# Tuning a nanobody against a CMP/dCMP-type deaminase domain-containing protein

The starting design is a nanobody that sits against the N-terminal helix and nearby strands of its target, a CMP/dCMP-type deaminase domain-containing protein.

Starting nanobody: EVQLVESGGGLVQPGGSLRLSCAASGFTFSTSVMSWVRQAPGKGLEWIGRIFGDGFVIYNPSLKSLVTISRDNSKNTLYLQMNSLRAEDTATYYCARYDILRGEYDYWGQGTTVTVSS

Target: MITVLSDAAWGARENAHLHGKTAVGAAALSAQGNMYSGCNVEHRFRAHDVHAEVNALTSMTAAGDGPAVAIVIAAARERFTPCGSCLDWIFELGGPDCLVSFQGQPGGPVETLRADELMPHYPC

Predicted complex (target, then binder):
């Protein structure tokens, strides 16, 4: 499961639209067994950026699918965790049990936590 | 050539159990996403679940408590265990390979028929 999602996340990352330096990819697995990938799409006004996680999850919603049961995030860094805003979206479109995985290089080690392990006091 | 051959179908009484098998050949089974799909008489296709190469399964929520999907990668075989069968479980059961990148099934078996009497 993780290898399939990670390969898609790294593939989607190559389409990132950047104003900054960091390209990010994501791939979500729905409860219906379908996969949705996304990349960061950065705006010149950086407060308007679309993060890779949100791009993947909202693509799932636009297809009439959900909730997400897992998401893999790929970026060329030693460790990359979603920001608080992306975790908020993961709770909304996945839930506390959604698996959140991070990979810093293709084929590298994968760290996996539940959404509620990353934000244990989330009010849901 | 990709081949998927289902077996184990037949007549079973309500409340009974049945295990279906799917023998796979012509592709790398151990890394493939596989699925069971059924079609009741006069009805559309209903997916049962999808299993990843490592054994992780996503089930159709309406069927989750009724079925178990497993695989044996050393035998290139996919399994469907069904328990507490009801008349509405009467259907043709298909083994299929799921192309998760395209979101579609790319190869299908011929199916095996399960009939649950009365």
């Amino acid at each position: 499961m993780i290898t399939v999602l990670s390969d898609a996340a790294w593939g989607a990352r190559e389409n990132a639209h950047l104003h900054g330096k960091t390209a990010v990819g994501a791939a979500a697995l729905s409860a219906q067994g379908n996969m949705y990938s996304g990349c960061n799409v950065e705006h010149r006004f950086r407060a308007h950026d679309v993060h890779a996680e949100v791009n993947a999850l909202t693509s799932m919603t636009a297809a009439g699918d959900g909730p997400a049961v897992a998401i893999v995030i790929a970026a060329a860094r030693e460790r990359f965790t979603p920001c608080g805003s992306c975790l908020d979206w993961i709770f909304e479109l996945g839930g506390p049990d959604c698996l959140v995985s991070f990979q810093g290089q293709p084929g590298g080690p994968v760290e996996t936590l539940r959404a509620d392990e990353l934000m244990p006091h989330y009010p849901c | 050539e990709v081949q998927l051959v289902e077996s184990g179908g037949g007549l079973v009484q309500p409340g009974g159990s049945l295990r279906l098998s799917c023998a796979a050949s012509g592709f790398t089974f151990s890394t493939s996403v596989m699925s069971w799909v059924r079609q009741a008489p006069g009805k559309g296709l209903e997916w049962i679940g999808r299993i990843f190469g490592d054994g992780f399964v996503i089930y159709n929520p309406s069927l989750k408590s009724l079925v178990t999907i497993s695989r044996d990668n050393s035998k290139n075989t996919l399994y469907l265990q069904m328990n507490s069968l009801r008349a509405e479980d009467t259907a043709t059961y298909y083994c299929a390979r799921y192309d998760i990148l395209r979101g579609e099934y790319d190869y299908w078996g011929q199916g095996t028929t399960v009939t649950v009497s009365s």

All structures and binding outcomes here come from computation, and none has been measured. Residues are numbered sequentially along each chain, without an antibody numbering scheme.

In the binder's CDR2 loop, Phe52 rests on target Met1, Val4 and Leu29, Phe56 on Met1, and Ile58 on Leu29 and Gly33. Binder Asp54 hydrogen-bonds to the target backbone at Met1. Binder Arg50 lies against target Gly33 and hydrogen-bonds to Asn34 and the backbone of Gln32 and Gly33. In CDR3, Tyr98 hydrogen-bonds to target Asn34, and Ile100 covers target Val4 and Met35. Framework Trp47 leans on target Gln32.

Each mutant is compared with the working design, the best so far, and its substitutions are carried forward only where stated.

## 1. Positions 52 and 100

What happens on changing phenylalanine 52 to leucine and isoleucine 100 to proline?

Result: The pair is expected to hurt greatly. The original side chains cover target Met1, Val4, Leu29 and Met35, and the mutant cannot be placed reliably. Losing the ring or constraining CDR3 with proline could each be responsible.

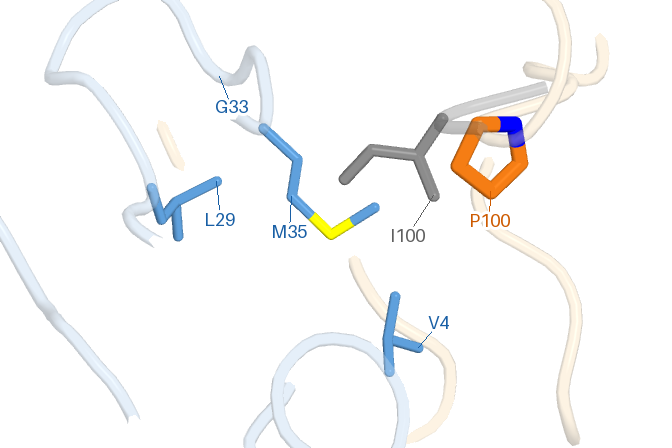
Isoleucine 100 to proline is overlaid on the earlier pose, with the old side chain gray, the new one orange, and target Val4, Leu29, Gly33 and Met35 blue. Here and below, any dashes link polar atoms that lie close in one sampled model; the discussion ignores those that don't recur across predictions.

## 2. Positions 52 and 100

How does phenylalanine 52 to aspartate fare alongside isoleucine 100 to tyrosine?

Result: By the model, this mutant is far less likely to bind. No dependable pose emerges. Aspartate would put a charge where Phe52 meets nonpolar target side chains, a plausible penalty, though this mutant alone cannot separate the two substitutions.

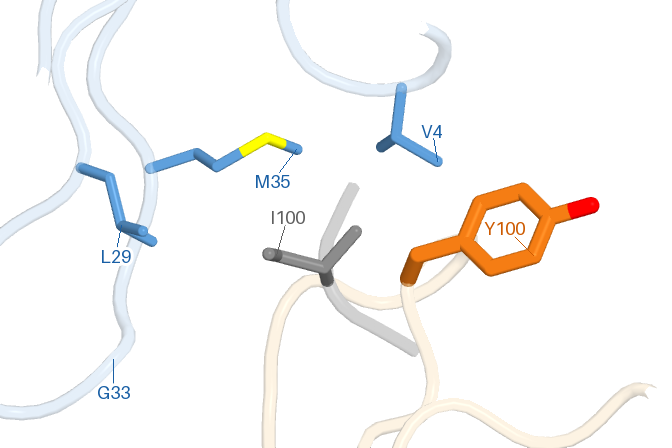
Isoleucine 100 to tyrosine appears with target Val4, Leu29, Gly33 and Met35.

## 3. Position 98

What does changing tyrosine 98 to phenylalanine do?

Result: Predicted binding stays about the same. Removing the hydroxyl ends the hydrogen bond to target Asn34, and the ring only grazes Gly33 and Asn34. That bond appears dispensable.

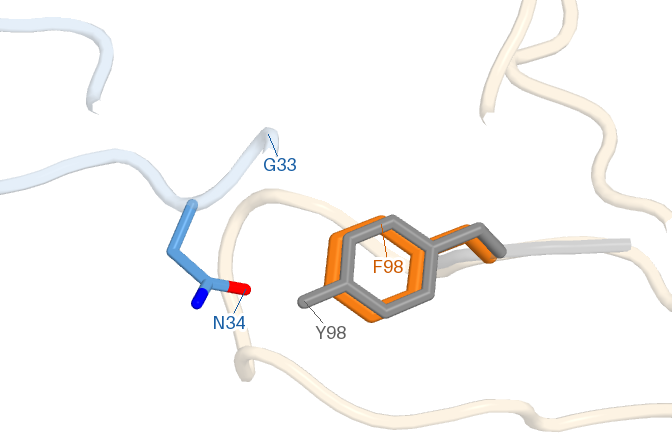
Tyrosine 98 to phenylalanine is shown beside target Gly33 and Asn34.

## 4. Position 100

What about isoleucine 100 to tyrosine on its own?

Result: Little change is expected. Tyrosine keeps the contacts with target Val4 and Met35, reaches Leu29 and hydrogen-bonds to the Gly33 backbone. Two lost hydrogen bonds may offset this: binder Arg50 to the target Gln32 backbone, and binder Tyr98 to target Asn34. Since Tyr100 is tolerated, Asp52 is the likely problem in mutant 2.

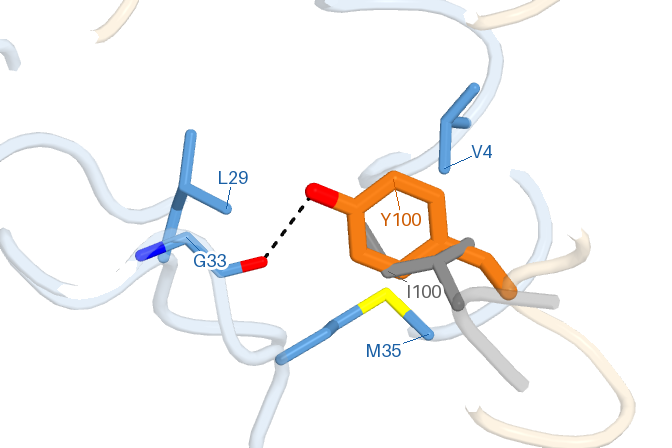
Target Val4, Leu29, Gly33 and Met35 are drawn around isoleucine 100 to tyrosine.

## 5. Position 56

What follows from changing phenylalanine 56 to methionine?

Result: This is expected to hurt severely. The ring rests on target Met1, and with methionine the model finds no convincing arrangement. Both side chains are hydrophobic, and the contacts do not explain so large an effect.

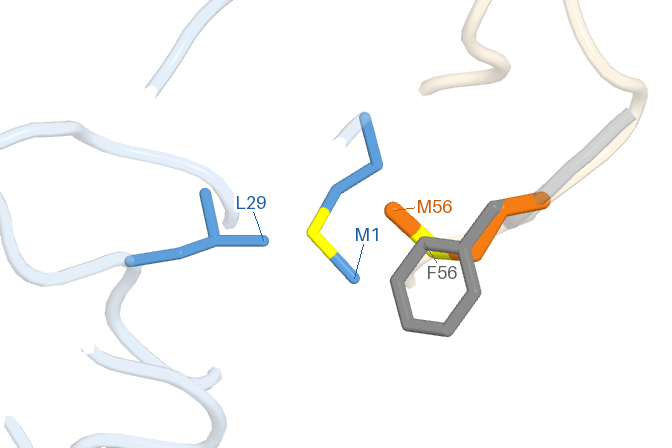
Phenylalanine 56 to methionine is overlaid on the earlier pose near target Met1 and Leu29.

## 6. Position 53

How does the design respond to glycine 53 to proline?

Result: The substitution is expected to help, and Pro53 joins the working design. Glycine makes no lasting contact, whereas the proline ring sits against Val4 on the target helix. The gain may come from this nonpolar contact, from a stiffer CDR2, or both.

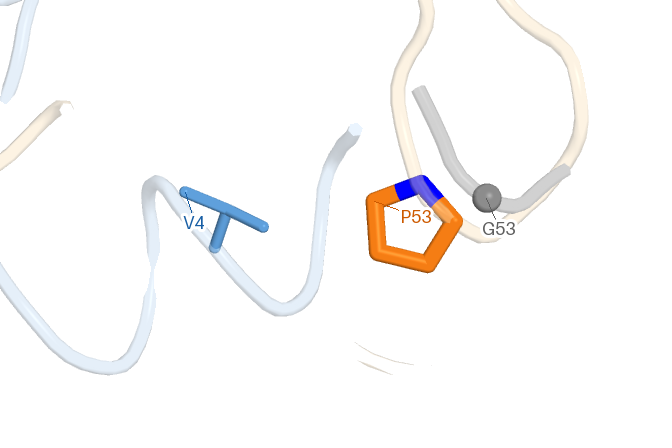
Glycine 53 to proline appears beside target Val4.

## 7. Position 98

What is the effect of tyrosine 98 to proline?

Result: Binding becomes far less likely, by the model. Tyrosine hydrogen-bonds to target Asn34, while the proline mutant has no trustworthy pose. Phenylalanine manages without that bond, so the missing ring or a distorted backbone is the likelier cause.

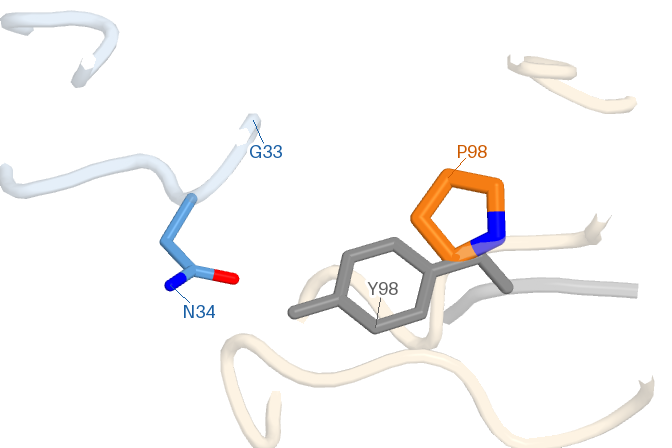
Tyrosine 98 to proline is drawn with target Gly33 and Asn34.

## 8. Position 98

And what of tyrosine 98 to leucine?

Result: This too is expected to hurt greatly, and the complex cannot be modelled with confidence. Leucine is hydrophobic and lacks proline's backbone constraint, so the variants together suggest that position 98 needs an aromatic ring, perhaps to support CDR3.

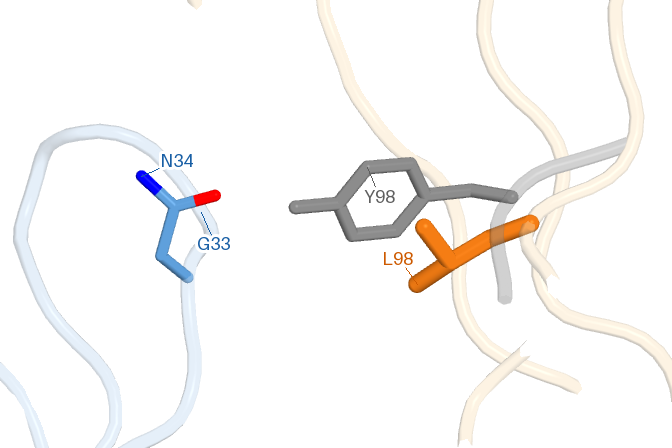
Tyrosine 98 to leucine is superimposed on the earlier pose beside target Gly33 and Asn34.

## 9. Position 58

What comes of changing isoleucine 58 to asparagine?

Result: The model rates the mutant much less likely to bind. Isoleucine lies against target Leu29 and Gly33, while asparagine leaves the binder's placement uncertain. A polar amide, though similar in size, probably suits this nonpolar surface poorly.

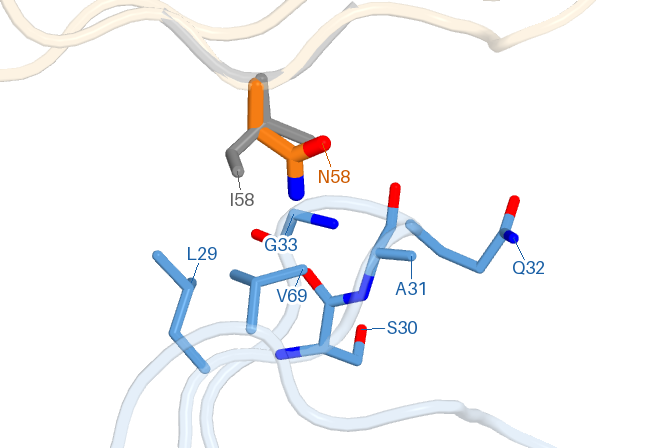
Isoleucine 58 to asparagine is overlaid on the earlier pose, with target Leu29 through Gly33 and Val69.

## 10. Position 101

How does leucine 101 to isoleucine compare?

Result: The substitution is predicted to be roughly neutral. Leucine brushes target Ala8 and Met35, and isoleucine skims only Met35. Neither isomer seems to engage the surface enough to matter.

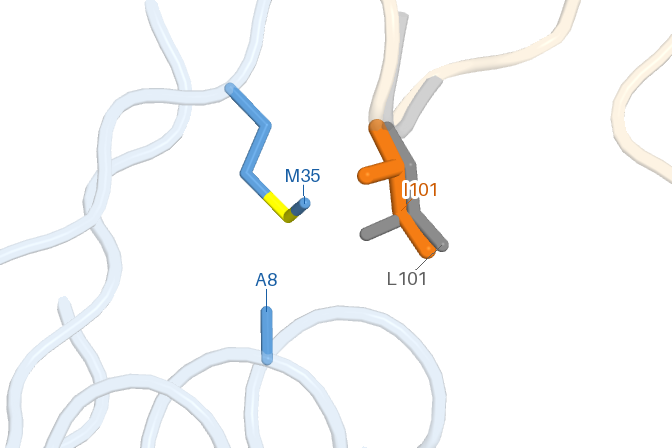
Leucine 101 to isoleucine appears with target Ala8 and Met35.

## 11. Position 101

How does leucine 101 to tyrosine compare?

Result: This mutant is more likely to bind, by the model, and Tyr101 is carried forward. Glancing contacts with target Ala8 and Met35 become full packing, although binder Arg50 no longer rests on target Gly33. The longer, flat side chain plausibly spans helix and strand better than leucine or isoleucine.

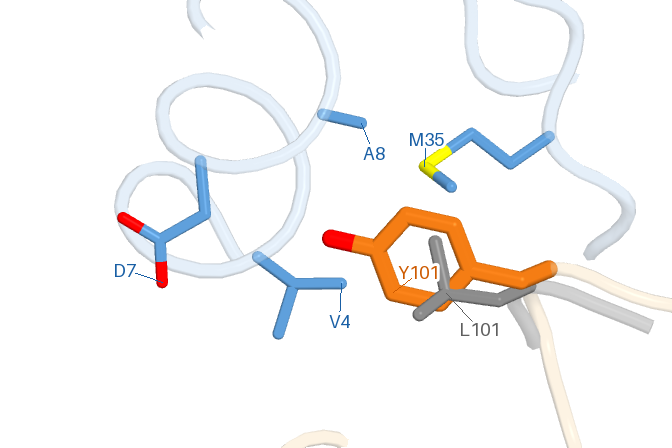
Leucine 101 to tyrosine is shown with target Val4, Asp7, Ala8 and Met35.

## 12. Positions 57 and 103

What do valine 57 to isoleucine and glycine 103 to asparagine do together?

Result: They are expected to help, and both enter the working design. Position 57 has no stable target contact before or after. Unlike glycine, Asn103 lies against target Asn34 and hydrogen-bonds to the Met35 backbone.

Binder Ile100 also gains contact with target Asn34, while binder Arg50 loses its bond to that residue and settles back onto target Gly33. The contacts point to Asn103, but this pair alone cannot assign the credit.

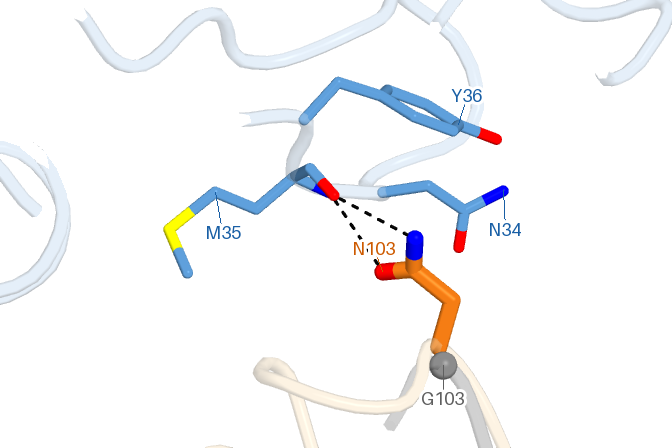
Glycine 103 to asparagine appears alongside target Asn34, Met35 and Tyr36.

## 13. Positions 55 and 103

What happens with glycine 55 to aspartate plus asparagine 103 to glycine?

Result: The combination is expected to hurt badly. Neither residue at position 55 engages the target, and Gly103 gives up the contacts with target Asn34 and Met35. Target Asn34 also loses binder Ile100 and regains its bond to binder Arg50. Either substitution could contribute to the decline.

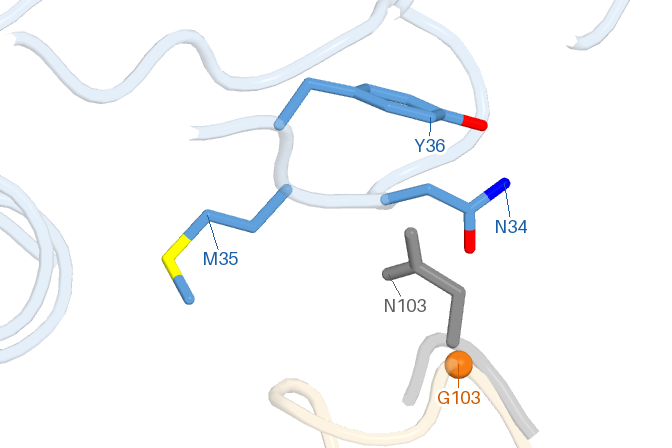
Asparagine 103 to glycine is drawn with target Asn34, Met35 and Tyr36.

## 14. Positions 100 and 101

How do isoleucine 100 to leucine and tyrosine 101 to isoleucine fare?

Result: By the model, the mutant is less likely to bind. Leu100 keeps target Asn34 and Met35 but loses Val4, as does binder Phe52. Ile101 merely grazes target Met35, where tyrosine covers both Ala8 and Met35. Thinner packing on the helix is a reasonable explanation, with each substitution's share unknown.

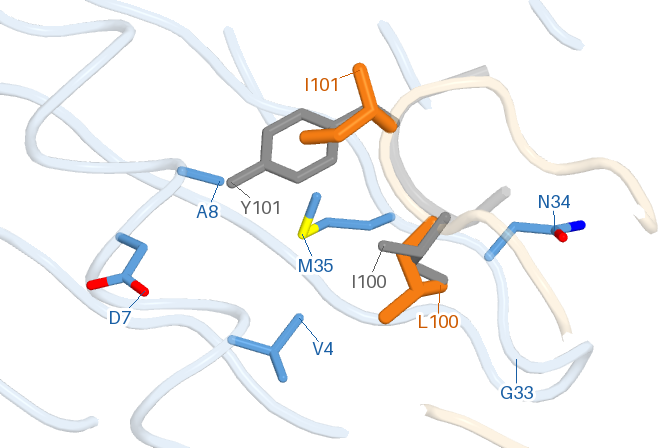
Isoleucine 100 to leucine and tyrosine 101 to isoleucine appear with target Val4, Asp7, Ala8 and Gly33 through Met35.

## 15. Position 103

What does asparagine 103 to glycine do alone?

Result: It is expected to hurt greatly. The packing on target Asn34 and the bond to the Met35 backbone disappear, and binder Ile100 and Arg50 change contacts as in mutant 13. Because Ile57 remains, Asn103 probably accounts for the gain in mutant 12, its amide suiting an exposed strand backbone. Asp55 is not needed to explain mutant 13.

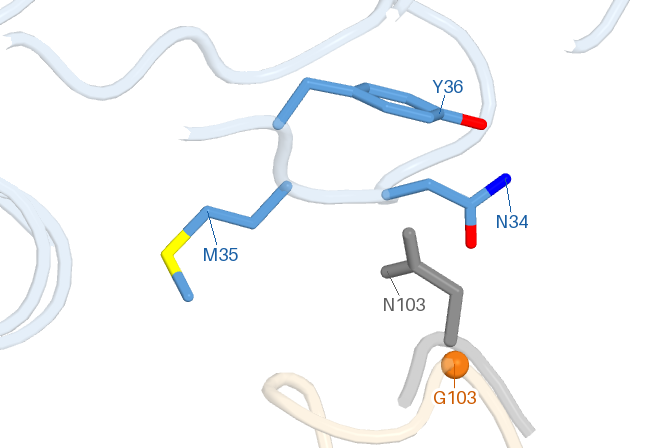
Target Asn34, Met35 and Tyr36 are shown beside asparagine 103 to glycine.

## 16. Position 50

What is the effect of arginine 50 to asparagine?

Result: The model makes binding less likely. Asparagine keeps the hydrogen bond to the target Gly33 backbone but loses the packing there and the bond to the Gln32 backbone. Binder Trp47 gains target Gly33, while binder Ile100 loses target Asn34. Asparagine is probably too short to replace arginine along this loop.

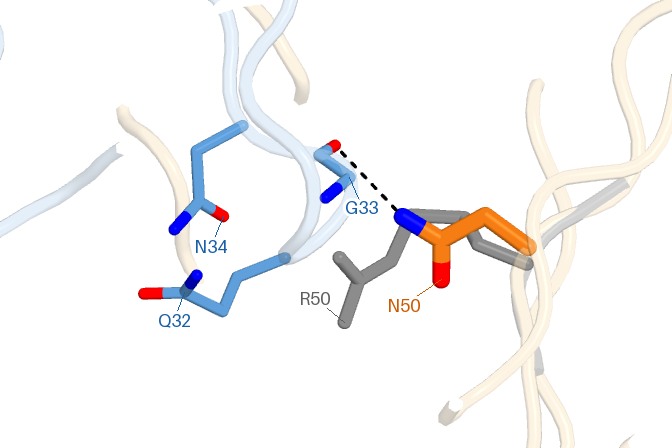
Arginine 50 to asparagine appears with target Gln32, Gly33 and Asn34.

## 17. Position 56

What follows from changing phenylalanine 56 to serine?

Result: The mutant is about as likely to bind, by the model, so Phe56 stays. In the working design, the ring touches target Met1 and Leu29. Serine instead hydrogen-bonds to the Met1 backbone, and binder Ile58 gains contact with Met1, which may compensate. A ring is therefore not essential here, though the contrast with methionine could also reflect the substitutions adopted since mutant 5.

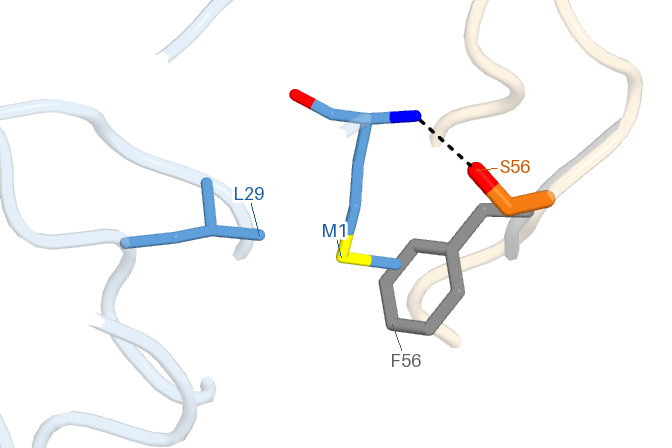
Phenylalanine 56 to serine is shown near target Met1 and Leu29.

## What this target wants from a binder

The best design overall is mutant 12, which carries Pro53, Ile57, Tyr101 and Asn103. By the model it is far more likely to bind than the start, and its interface is predicted with moderate confidence.

Final nanobody: EVQLVESGGGLVQPGGSLRLSCAASGFTFSTSVMSWVRQAPGKGLEWIGRIFPDGFIIYNPSLKSLVTISRDNSKNTLYLQMNSLRAEDTATYYCARYDIYRNEYDYWGQGTTVTVSS

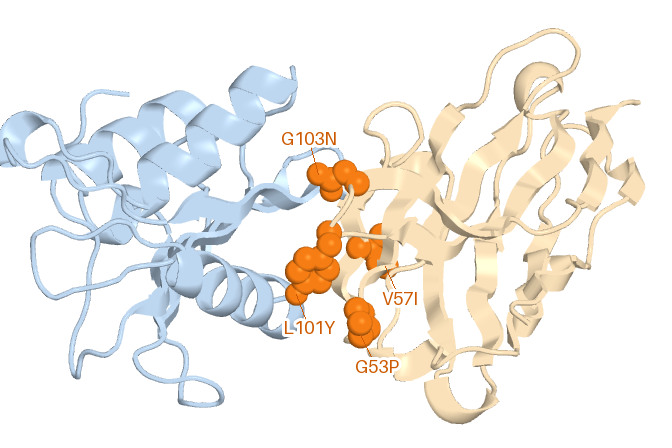
The whole final complex shows the target in pale blue and the binder in pale orange, with side chains that differ from the start as orange spheres.

The predictions favor broad nonpolar coverage of target Met1, Val4, Ala8, Leu29 and Met35. On the binder, that means phenylalanine at 52, proline at 53, a hydrophobic residue such as isoleucine at 58, and tyrosine over leucine or isoleucine at 101. Position 100 takes isoleucine or, at least in the starting design, tyrosine.

They also favor hydrogen bonds to the target backbone, from a long arginine at binder position 50 to Gln32 and Gly33, and from asparagine at 103 to Met35. Binder position 98 appears to need an aromatic ring more than a hydroxyl. Position 56 follows no simple rule, and Ile57 has no demonstrated benefit of its own.

The predictions argue against aspartate at binder position 52, asparagine at 50 or 58, methionine at 56, leucine or proline at 98, and glycine at 103. Leucine at 52 and proline or leucine at 100 also deserve caution, although each appears only alongside another substitution.